Researcher: Here is the target, a DNA-binding transcriptional regulator of the MarR family from Bacillales, possibly one domain of it: MHDTRDEAIGLFTSNTVKNIIRYLSVNIKNYDITPEQWTVLKRLSENDGINQKELANKAEKDQPTVTRILDILERKELVIKKKNEEDRRSFILFITDKGTALKEELTPVIEALWEENILAGISEEELEVYRKVLVKMNENLEKC
And here is the starting binder, a nanobody: EVQLVESGGGLVQAGGSLRLSCVASGITLGNGPTAWYRQPPGNERDWVATIAGSRAGYADSVKGRFTVSRDNAKNTLYLQMNSLEPEDTATYYCWDPPNKIWGQGTLVTVSS

This is the structural model for those sequences.
């Protein structure tokens, strides 16, 4: 198949995302948490006491994925699920003290990996343009 | 061979300051994550501060009073502790997550 400029953009984006995830995974493995689990934990720490549908929306993940991740986080004692008295099919979710400590310890680590490694040498102007392009692409896809 | 050695603890009056050091040998701290924890008497070990690259994070109880820093030429992590309170009394440990190594600790006692 012949790669056009537009198809090459898709391949580069996909490969870059894979490289970012691999890089983060390697550098945080000794904290016993994956990048996907980190995203869910962080969003819950910012929005304690919400249900899994609300958390899925804030983490920008589908609800089955978030449910699987929450089971893992609960086994690690980083989150607690409580029965939702108003909706028996859902849980009200809270971060634990252990979860909060991990989130606070890992935050400067994750920030350094992004600022000093992943985004190194990229100007604020370039990043702003990149963000605008991504927003527009997502808007185009949501309207399909 | 691989070890972290804390020093600089001691007795200090409330409102005073101390600077703790953690010298690494057998490993290079570099820009990787390194942290301070503390264990108050009769309690569990609590996270205090982390440095990773040029970024630092602090537990709420010490924000504005403690500063973590690193001197890579000396392979040493520091914790500057200002405005000390009796509740800061603890054994302070350095922790190197990449290598899963703890120091042996240095005792800080803050008298009222």
């Amino acid at each position: 198949m012949h790669d056009t400029r537009d198809e090459a953009i898709g391949l580069f984006t996909s490969n870059t995302v894979k490289n970012i995830i691999r890089y983060l995974s390697v550098n945080i493995k000794n904290y016993d948490i994956t990048p996907e689990q980190w995203t869910v934990l962080k969003r819950l720490s910012e929005n304690d006491g919400i249900n899994q549908k609300e958390l899925a929306n804030k983490a920008e993940k589908d609800q089955p994925t978030v449910t699987r991740i929450l089971d893992i986080l609960e086994r690690k004692e980083l989150v607690i699920k409580k029965k939702n008295e108003e909706d028996r099919r859902s849980f009200i979710l809270f971060i634990t003290d252990k979860g909060t400590a991990l989130k606070e310890e890992l935050t400067p680590v994750i920030e350094a990996l992004w600022e000093e490694n992943i985004l190194a040498g990229i100007s604020e102007e370039e990043l702003e343009v990149y963000r605008k392009v991504l927003v527009k692409m997502n808007e185009n896809l949501e309207k399909c | 061979e691989v070890q972290l050695v804390e020093s600089g603890g001691g007795l200090v009056q409330a409102g005073g300051s101390l600077r703790l050091s953690c010298v690494a040998s057998g490993i290079t701290l570099g820009n990787g994550p390194t942290a301070w924890y503390r264990q108050p008497p009769g309690n569990e070990r609590d996270w205090v501060a982390t440095i990773a690259g040029s970024r630092a994070g602090y537990a709420d109880s010490v924000k504005g009073r403690f500063t973590v820093s690193r001197d890579n030429a000396k392979n040493t992590l520091y914790l500057q502790m200002n405005s000390l309170e009796p509740e800061d009394t603890a054994t302070y440990y350095c922790w190197d997550p990449p290598n899963k190594i703890w120091g042996q600790g240095t005792l800080v006692t803050v008298s009222s």
Residues are numbered sequentially along each chain. Where does the binder sit?

Modeller: On helices of the target, at a surface rich in glutamates (Glu104, Glu105, Glu111, Glu115, Glu116) with Tyr31, Pro108, Val109 and Ala112 among them and Asn30 at one side. All of this is computed: nobody has measured binding here, and both the structures and the effects of each swap come from a prediction model.

In the binder's first loop, Pro33 rests against target Tyr31 and Val109. In the second, Thr50 touches Pro108, Ala52 meets Val109, Ser54 hydrogen-bonds to Glu116 through both backbone and side chain, and Arg55 forms salt bridges with Glu111 and Glu115. In the third, the backbones of Pro97 and Pro98 hydrogen-bond to Asn30, which Lys100 also touches. From the framework, Tyr37 hydrogen-bonds to Glu105, Trp47 lies against Glu104 and Glu105, and Asp60 sits near Glu104, a pairing of like charges.

Researcher: Trial 1 makes two swaps in the second loop, glycine 53 to leucine and glycine 57 to histidine. What happens?

Modeller: Predicted binding is strongly reduced, so the incumbent stays. Gly53 only grazes target Ala112 and Glu116, and Gly57 grazes Pro108. Neither replacement settles into a reliable position, so the contacts don't explain the drop, and the two swaps can't be separated.

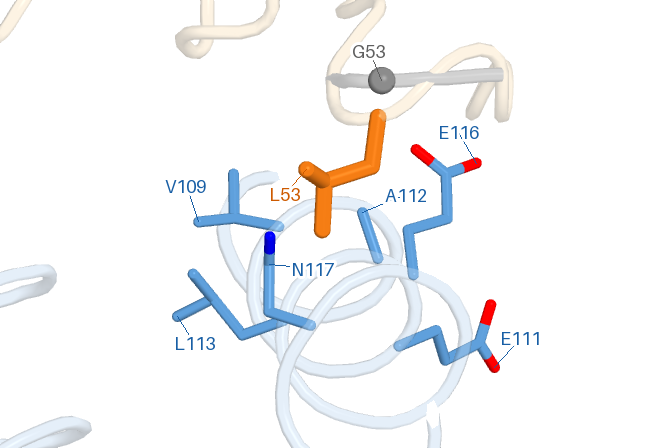
Glycine 53 (gray) to leucine (orange), laid onto the earlier design's pose, with target residues including Ala112, Leu113 and Glu116 in blue. Dashes in these pictures mark polar contacts in a single prediction; the description keeps to bonds found in a majority of the models.

Researcher: Trial 2 moves to the third loop: proline 97 to leucine.

Modeller: This design is predicted to bind far worse, and the incumbent is kept. Pro97 touches target Tyr31 and its backbone hydrogen-bonds to Asn30; Leu97 has no dependable placement. Perhaps the loop misses proline's stiffness.

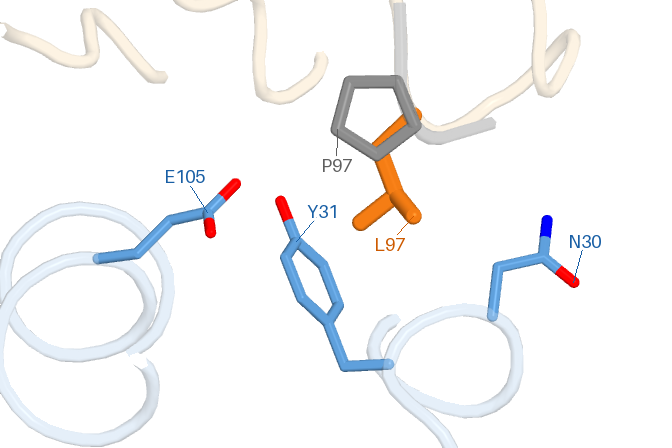
Proline 97 to leucine, laid onto the earlier design's pose, near target Asn30, Tyr31 and Glu105.

Researcher: In trial 3, glycine 53 goes to tryptophan, with no other swap. Does a large aromatic side chain change the picture?

Modeller: Predicted binding is essentially unchanged, which is not enough to replace the incumbent. Trp53 gains real contact with target Ala112, Leu113, Glu116 and Asn117, but binder Thr50 loses its touch on Pro108. The gain and the loss may offset each other.

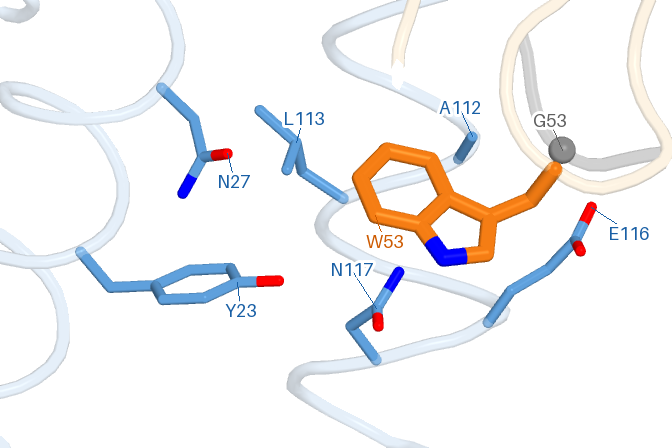
Glycine 53 to tryptophan, near target Ala112, Leu113, Glu116 and Asn117.

Researcher: Trial 4 returns to proline 97, now to phenylalanine, beside the target's Tyr31.

Modeller: Again a large predicted loss; the incumbent stands. An aromatic ring might have suited Tyr31, yet Phe97 finds no trustworthy position there. As with leucine, the swap gives up a rigid residue for a bulkier, more flexible one, which may be the trouble.

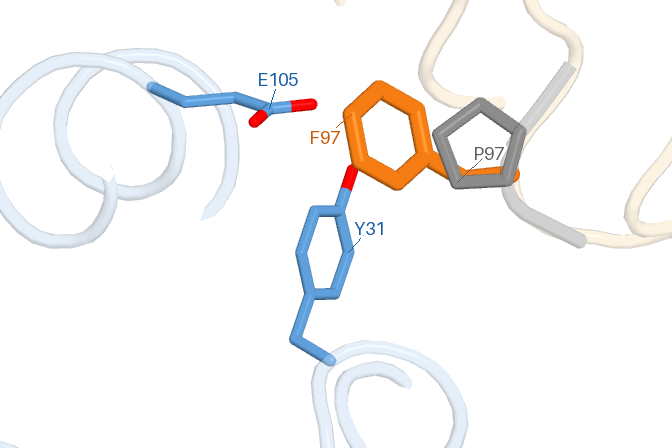
Proline 97 to phenylalanine, laid onto the earlier design's pose, near target Tyr31 and Glu105.

Researcher: Trial 5 is in the first loop: proline 33 to threonine.

Modeller: Predicted binding is reduced, and the incumbent remains. Pro33 lies against target Tyr31 and Val109, while Thr33 is not placed with confidence. Threonine's polar hydroxyl is probably a poorer match for that largely greasy pair.

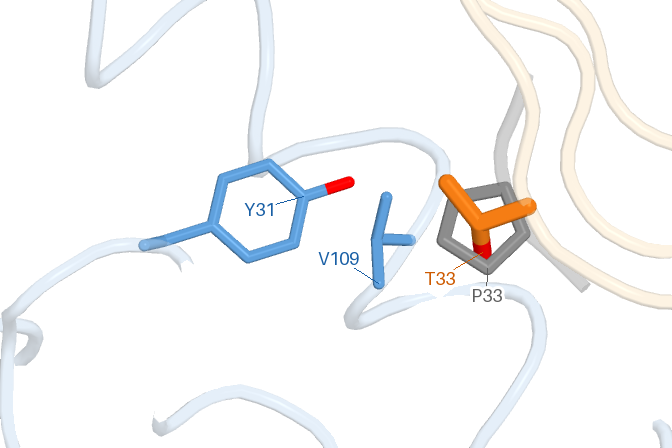
Proline 33 to threonine, near target Tyr31 and Val109.

Researcher: Trial 6 puts a charge in the second loop, glycine 53 to aspartate.

Modeller: It is predicted to bind worse, so nothing is carried forward. Gly53 sits lightly by target Ala112 and Glu116, and Asp53 has no firm position. A negative charge so close to Glu116 is likely to be repelled.

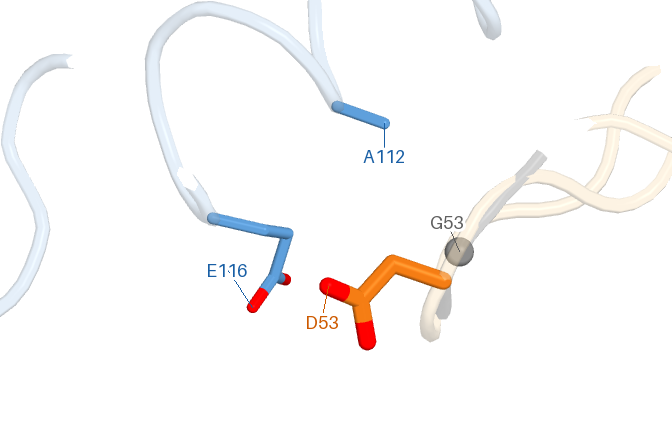
Glycine 53 to aspartate, near target Ala112 and Glu116.

Researcher: Trial 7 swaps threonine 50 to tyrosine, where the binder meets Pro108.

Modeller: Predicted binding falls sharply, and the incumbent holds. Thr50 makes a compact contact with target Pro108; Tyr50 can't be placed reliably. Tyrosine may simply be too large for the space.

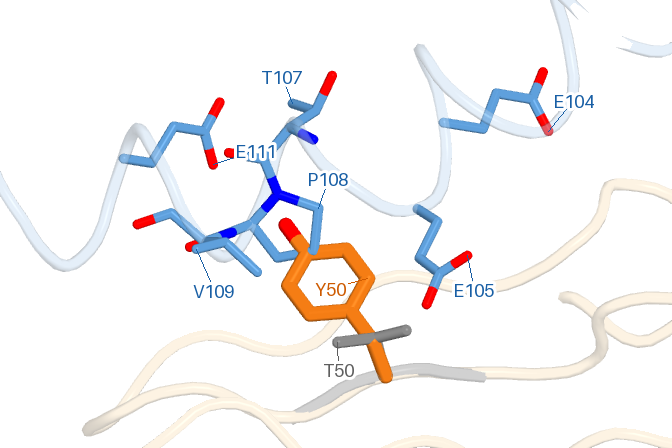
Threonine 50 to tyrosine, laid onto the earlier design's pose, near target Glu105, Pro108 and Val109.

Researcher: Trial 8 pairs serine 54 to isoleucine with tyrosine 58 to lysine. What becomes of the bonds to Glu116?

Modeller: The pair is predicted to bind worse, and the incumbent is retained. Ser54 bonds to target Glu116 through side chain and backbone, while Tyr58 lies only lightly by Glu104. Neither new residue is confidently placed. Isoleucine's side chain can't hydrogen-bond, which may contribute, but the trial doesn't isolate it from the lysine.

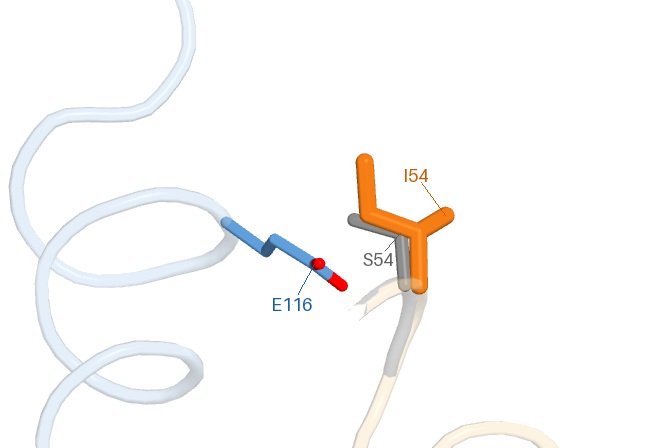
Serine 54 to isoleucine, near target Glu116.

Researcher: Trial 9 keeps the positive charge but changes its carrier: arginine 55 to lysine.

Modeller: Predicted binding is improved, and this design becomes the incumbent. Arg55 touches target Pro108, Glu111 and Ala112, with salt bridges to Glu111 and Glu115. Lys55 keeps those three contacts and the bridge to Glu115, but not the one to Glu111, and binder Pro33 loses Val109. The contacts alone don't explain the gain.

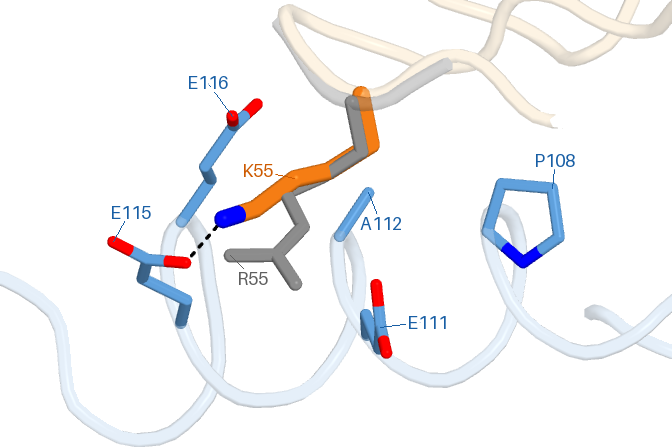
Arginine 55 to lysine, near target Pro108, Glu111, Ala112 and Glu115.

Researcher: With Lys55 in place, trial 10 swaps threonine 50 to aspartate and glycine 53 to serine.

Modeller: That brings a large predicted drop, and the incumbent is unchanged. Thr50 gives up its contact with target Pro108, and neither Asp50 nor Ser53 has a dependable position. Another negative charge facing a glutamate-rich surface is a plausible cause, though the serine can't be ruled out.

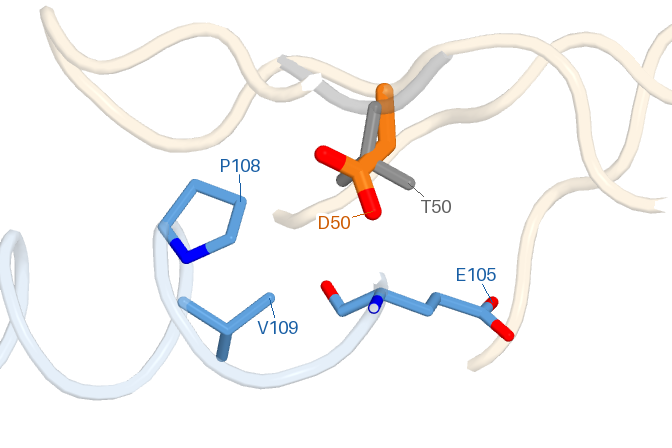
Threonine 50 to aspartate, laid onto the earlier design's pose, near target Glu105, Pro108 and Val109.

Researcher: Trial 11 combines alanine 35 to leucine with lysine 55 to tyrosine.

Modeller: The double swap is predicted to bind much worse; the incumbent stays. Lys55 bridges to target Glu115, and tyrosine has no positive charge to do that. Ala35 merely brushes Glu105. Both new side chains lack a reliable placement, so the blame can't be divided.

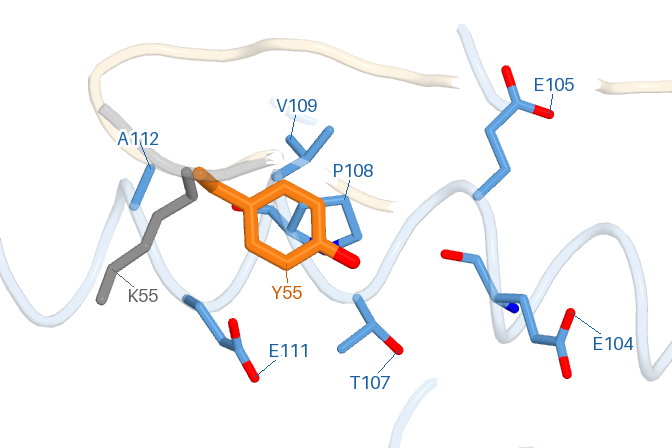
Lysine 55 to tyrosine, laid onto the earlier design's pose, near target Pro108, Glu111 and Ala112.

Researcher: Trial 12 has threonine 50 to methionine and lysine 55 to asparagine.

Modeller: Here too predicted binding is strongly reduced, and the incumbent survives. Asparagine is polar but uncharged, so the salt bridge to target Glu115 can't be kept, a likely part of the cost. Met50 is no better placed than Asn55, and its share is unknown.

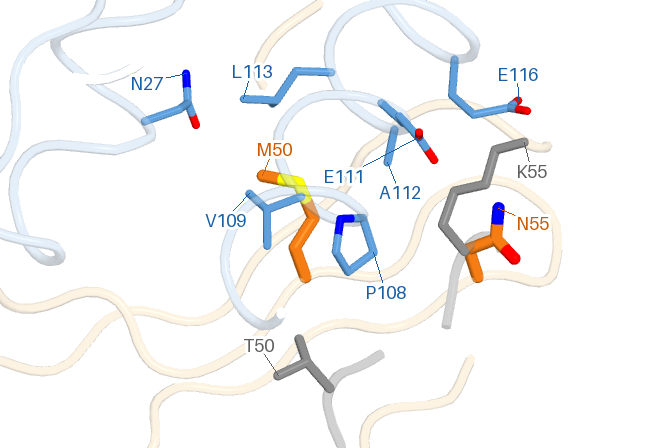
Threonine 50 to methionine and lysine 55 to asparagine, near target Pro108, Glu111 and Ala112.

Researcher: Trial 13 swaps proline 97 to glycine, removing the side chain altogether.

Modeller: Predicted binding is reduced, and the incumbent stays. Gly97 keeps the backbone hydrogen bond to target Asn30 but loses Tyr31, and binder Pro98 loses its own bond to Asn30. Binder Trp95 now reaches Tyr31 and Pro33 reaches Val109, without making up the difference. Glycine's flexibility may loosen the loop.

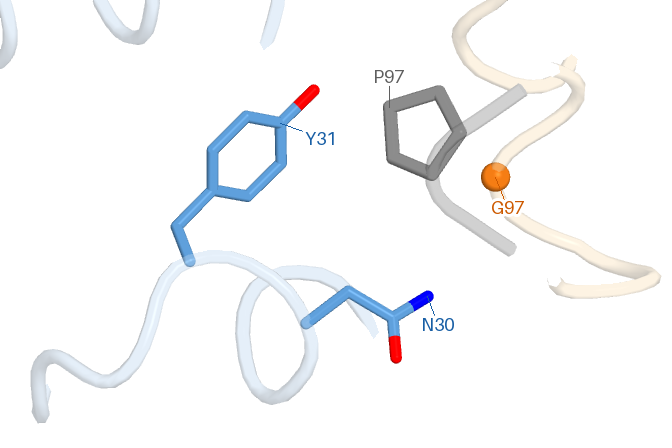
Proline 97 to glycine, near target Asn30 and Tyr31.

Researcher: Trial 14 joins glycine 53 to proline with proline 98 to leucine.

Modeller: The prediction is far worse, and neither swap is adopted. Pro98's backbone bonds to target Asn30, whereas Gly53 has only slight contact with Ala112 and Glu116. Neither replacement is placed with confidence, so the contacts can't say which swap does the harm.

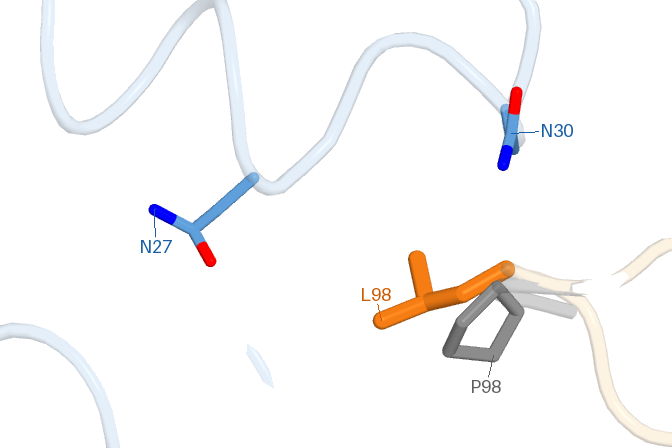
Proline 98 to leucine, laid onto the earlier design's pose, near target Asn27 and Asn30.

Researcher: Trial 15 swaps alanine 56 to threonine and lysine 100 to aspartate, reversing a charge.

Modeller: This one is predicted to bind better, and it takes over as the incumbent. Residue 56 grazes target Pro108 before and after, and residue 100 touches Asn30 either way. What changes is nearby: binder Trp95 gains contact with Asn30 and Tyr31, and Pro33 regains Val109. Those contacts may account for the gain, but neither swap can claim it alone.

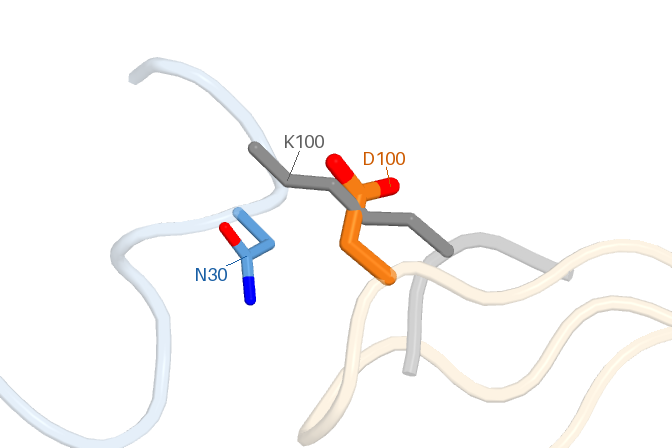
Lysine 100 to aspartate, near target Asn30.

Researcher: Trial 16 swaps lysine 55 to valine and tyrosine 58 to glycine.

Modeller: Predicted binding is reduced, so the incumbent remains. Val55 still touches target Pro108, Glu111 and Ala112, but the salt bridge to Glu115 is gone. Residue 58 has no lasting target contact before or after. The lost charge is the likelier cause, though the trial doesn't prove it.

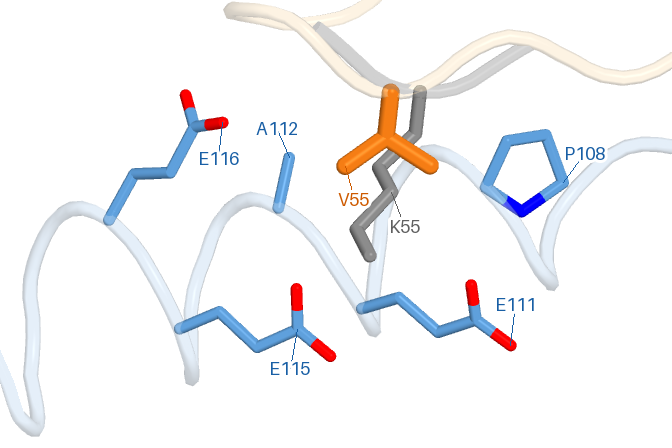
Lysine 55 to valine, near target Pro108, Glu111, Ala112 and Glu115.

Researcher: Trial 17 changes the first loop twice, proline 33 to methionine and alanine 35 to asparagine.

Modeller: Predicted binding is about level, and the incumbent keeps its place. Met33 holds target Val109 and adds Asn27, while Asn35 gains a hydrogen bond to Tyr31. Why these extra contacts bring no benefit isn't clear from the structure.

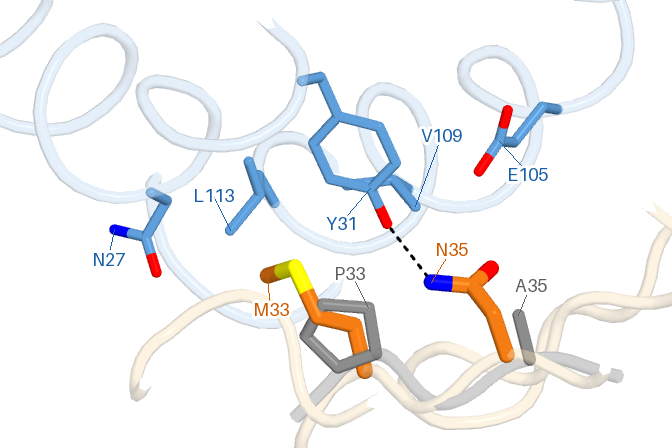
Proline 33 to methionine and alanine 35 to asparagine, near target Asn27, Tyr31 and Val109.

Researcher: Which design is best overall?

Modeller: The incumbent from trial 15, carrying lysine 55, threonine 56 and aspartate 100. It is predicted to bind far better than the start, with moderate confidence in its interface: EVQLVESGGGLVQAGGSLRLSCVASGITLGNGPTAWYRQPPGNERDWVATIAGSKTGYADSVKGRFTVSRDNAKNTLYLQMNSLEPEDTATYYCWDPPNDIWGQGTLVTVSS

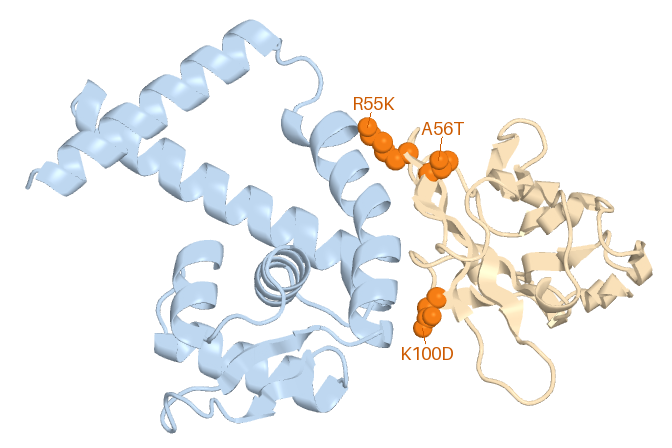
The whole final complex, target pale blue and binder pale orange, with the side chains at 55, 56 and 100 as orange spheres.

Researcher: So what does this target want from a binder?

Modeller: The predictions favor a positive side chain at binder position 55, facing target Glu111 and Glu115. Lysine does better than arginine, and every uncharged replacement loses ground, though always alongside a second swap.

At 97, they favor proline beside Tyr31 and Asn30: leucine, phenylalanine and glycine each fail alone. At 50, compact threonine suits Pro108. Tyrosine alone is costly there, while aspartate and methionine are tested only in company. At 33, a greasy residue seems best against Val109, since threonine loses and methionine, paired with another swap, holds level.

Position 53 is less clear. Tryptophan is tolerated and aspartate is not, which advises against negative charge near Glu116. Yet charge depends on place: aspartate at 100, by the neutral Asn30, belongs to an improved pair. Ser54's bonds to Glu116 and Pro98's to Asn30 look worth keeping, though neither position is tested alone. Tyr37, Trp47 and Ala52 also contribute contacts, but no trial changes them.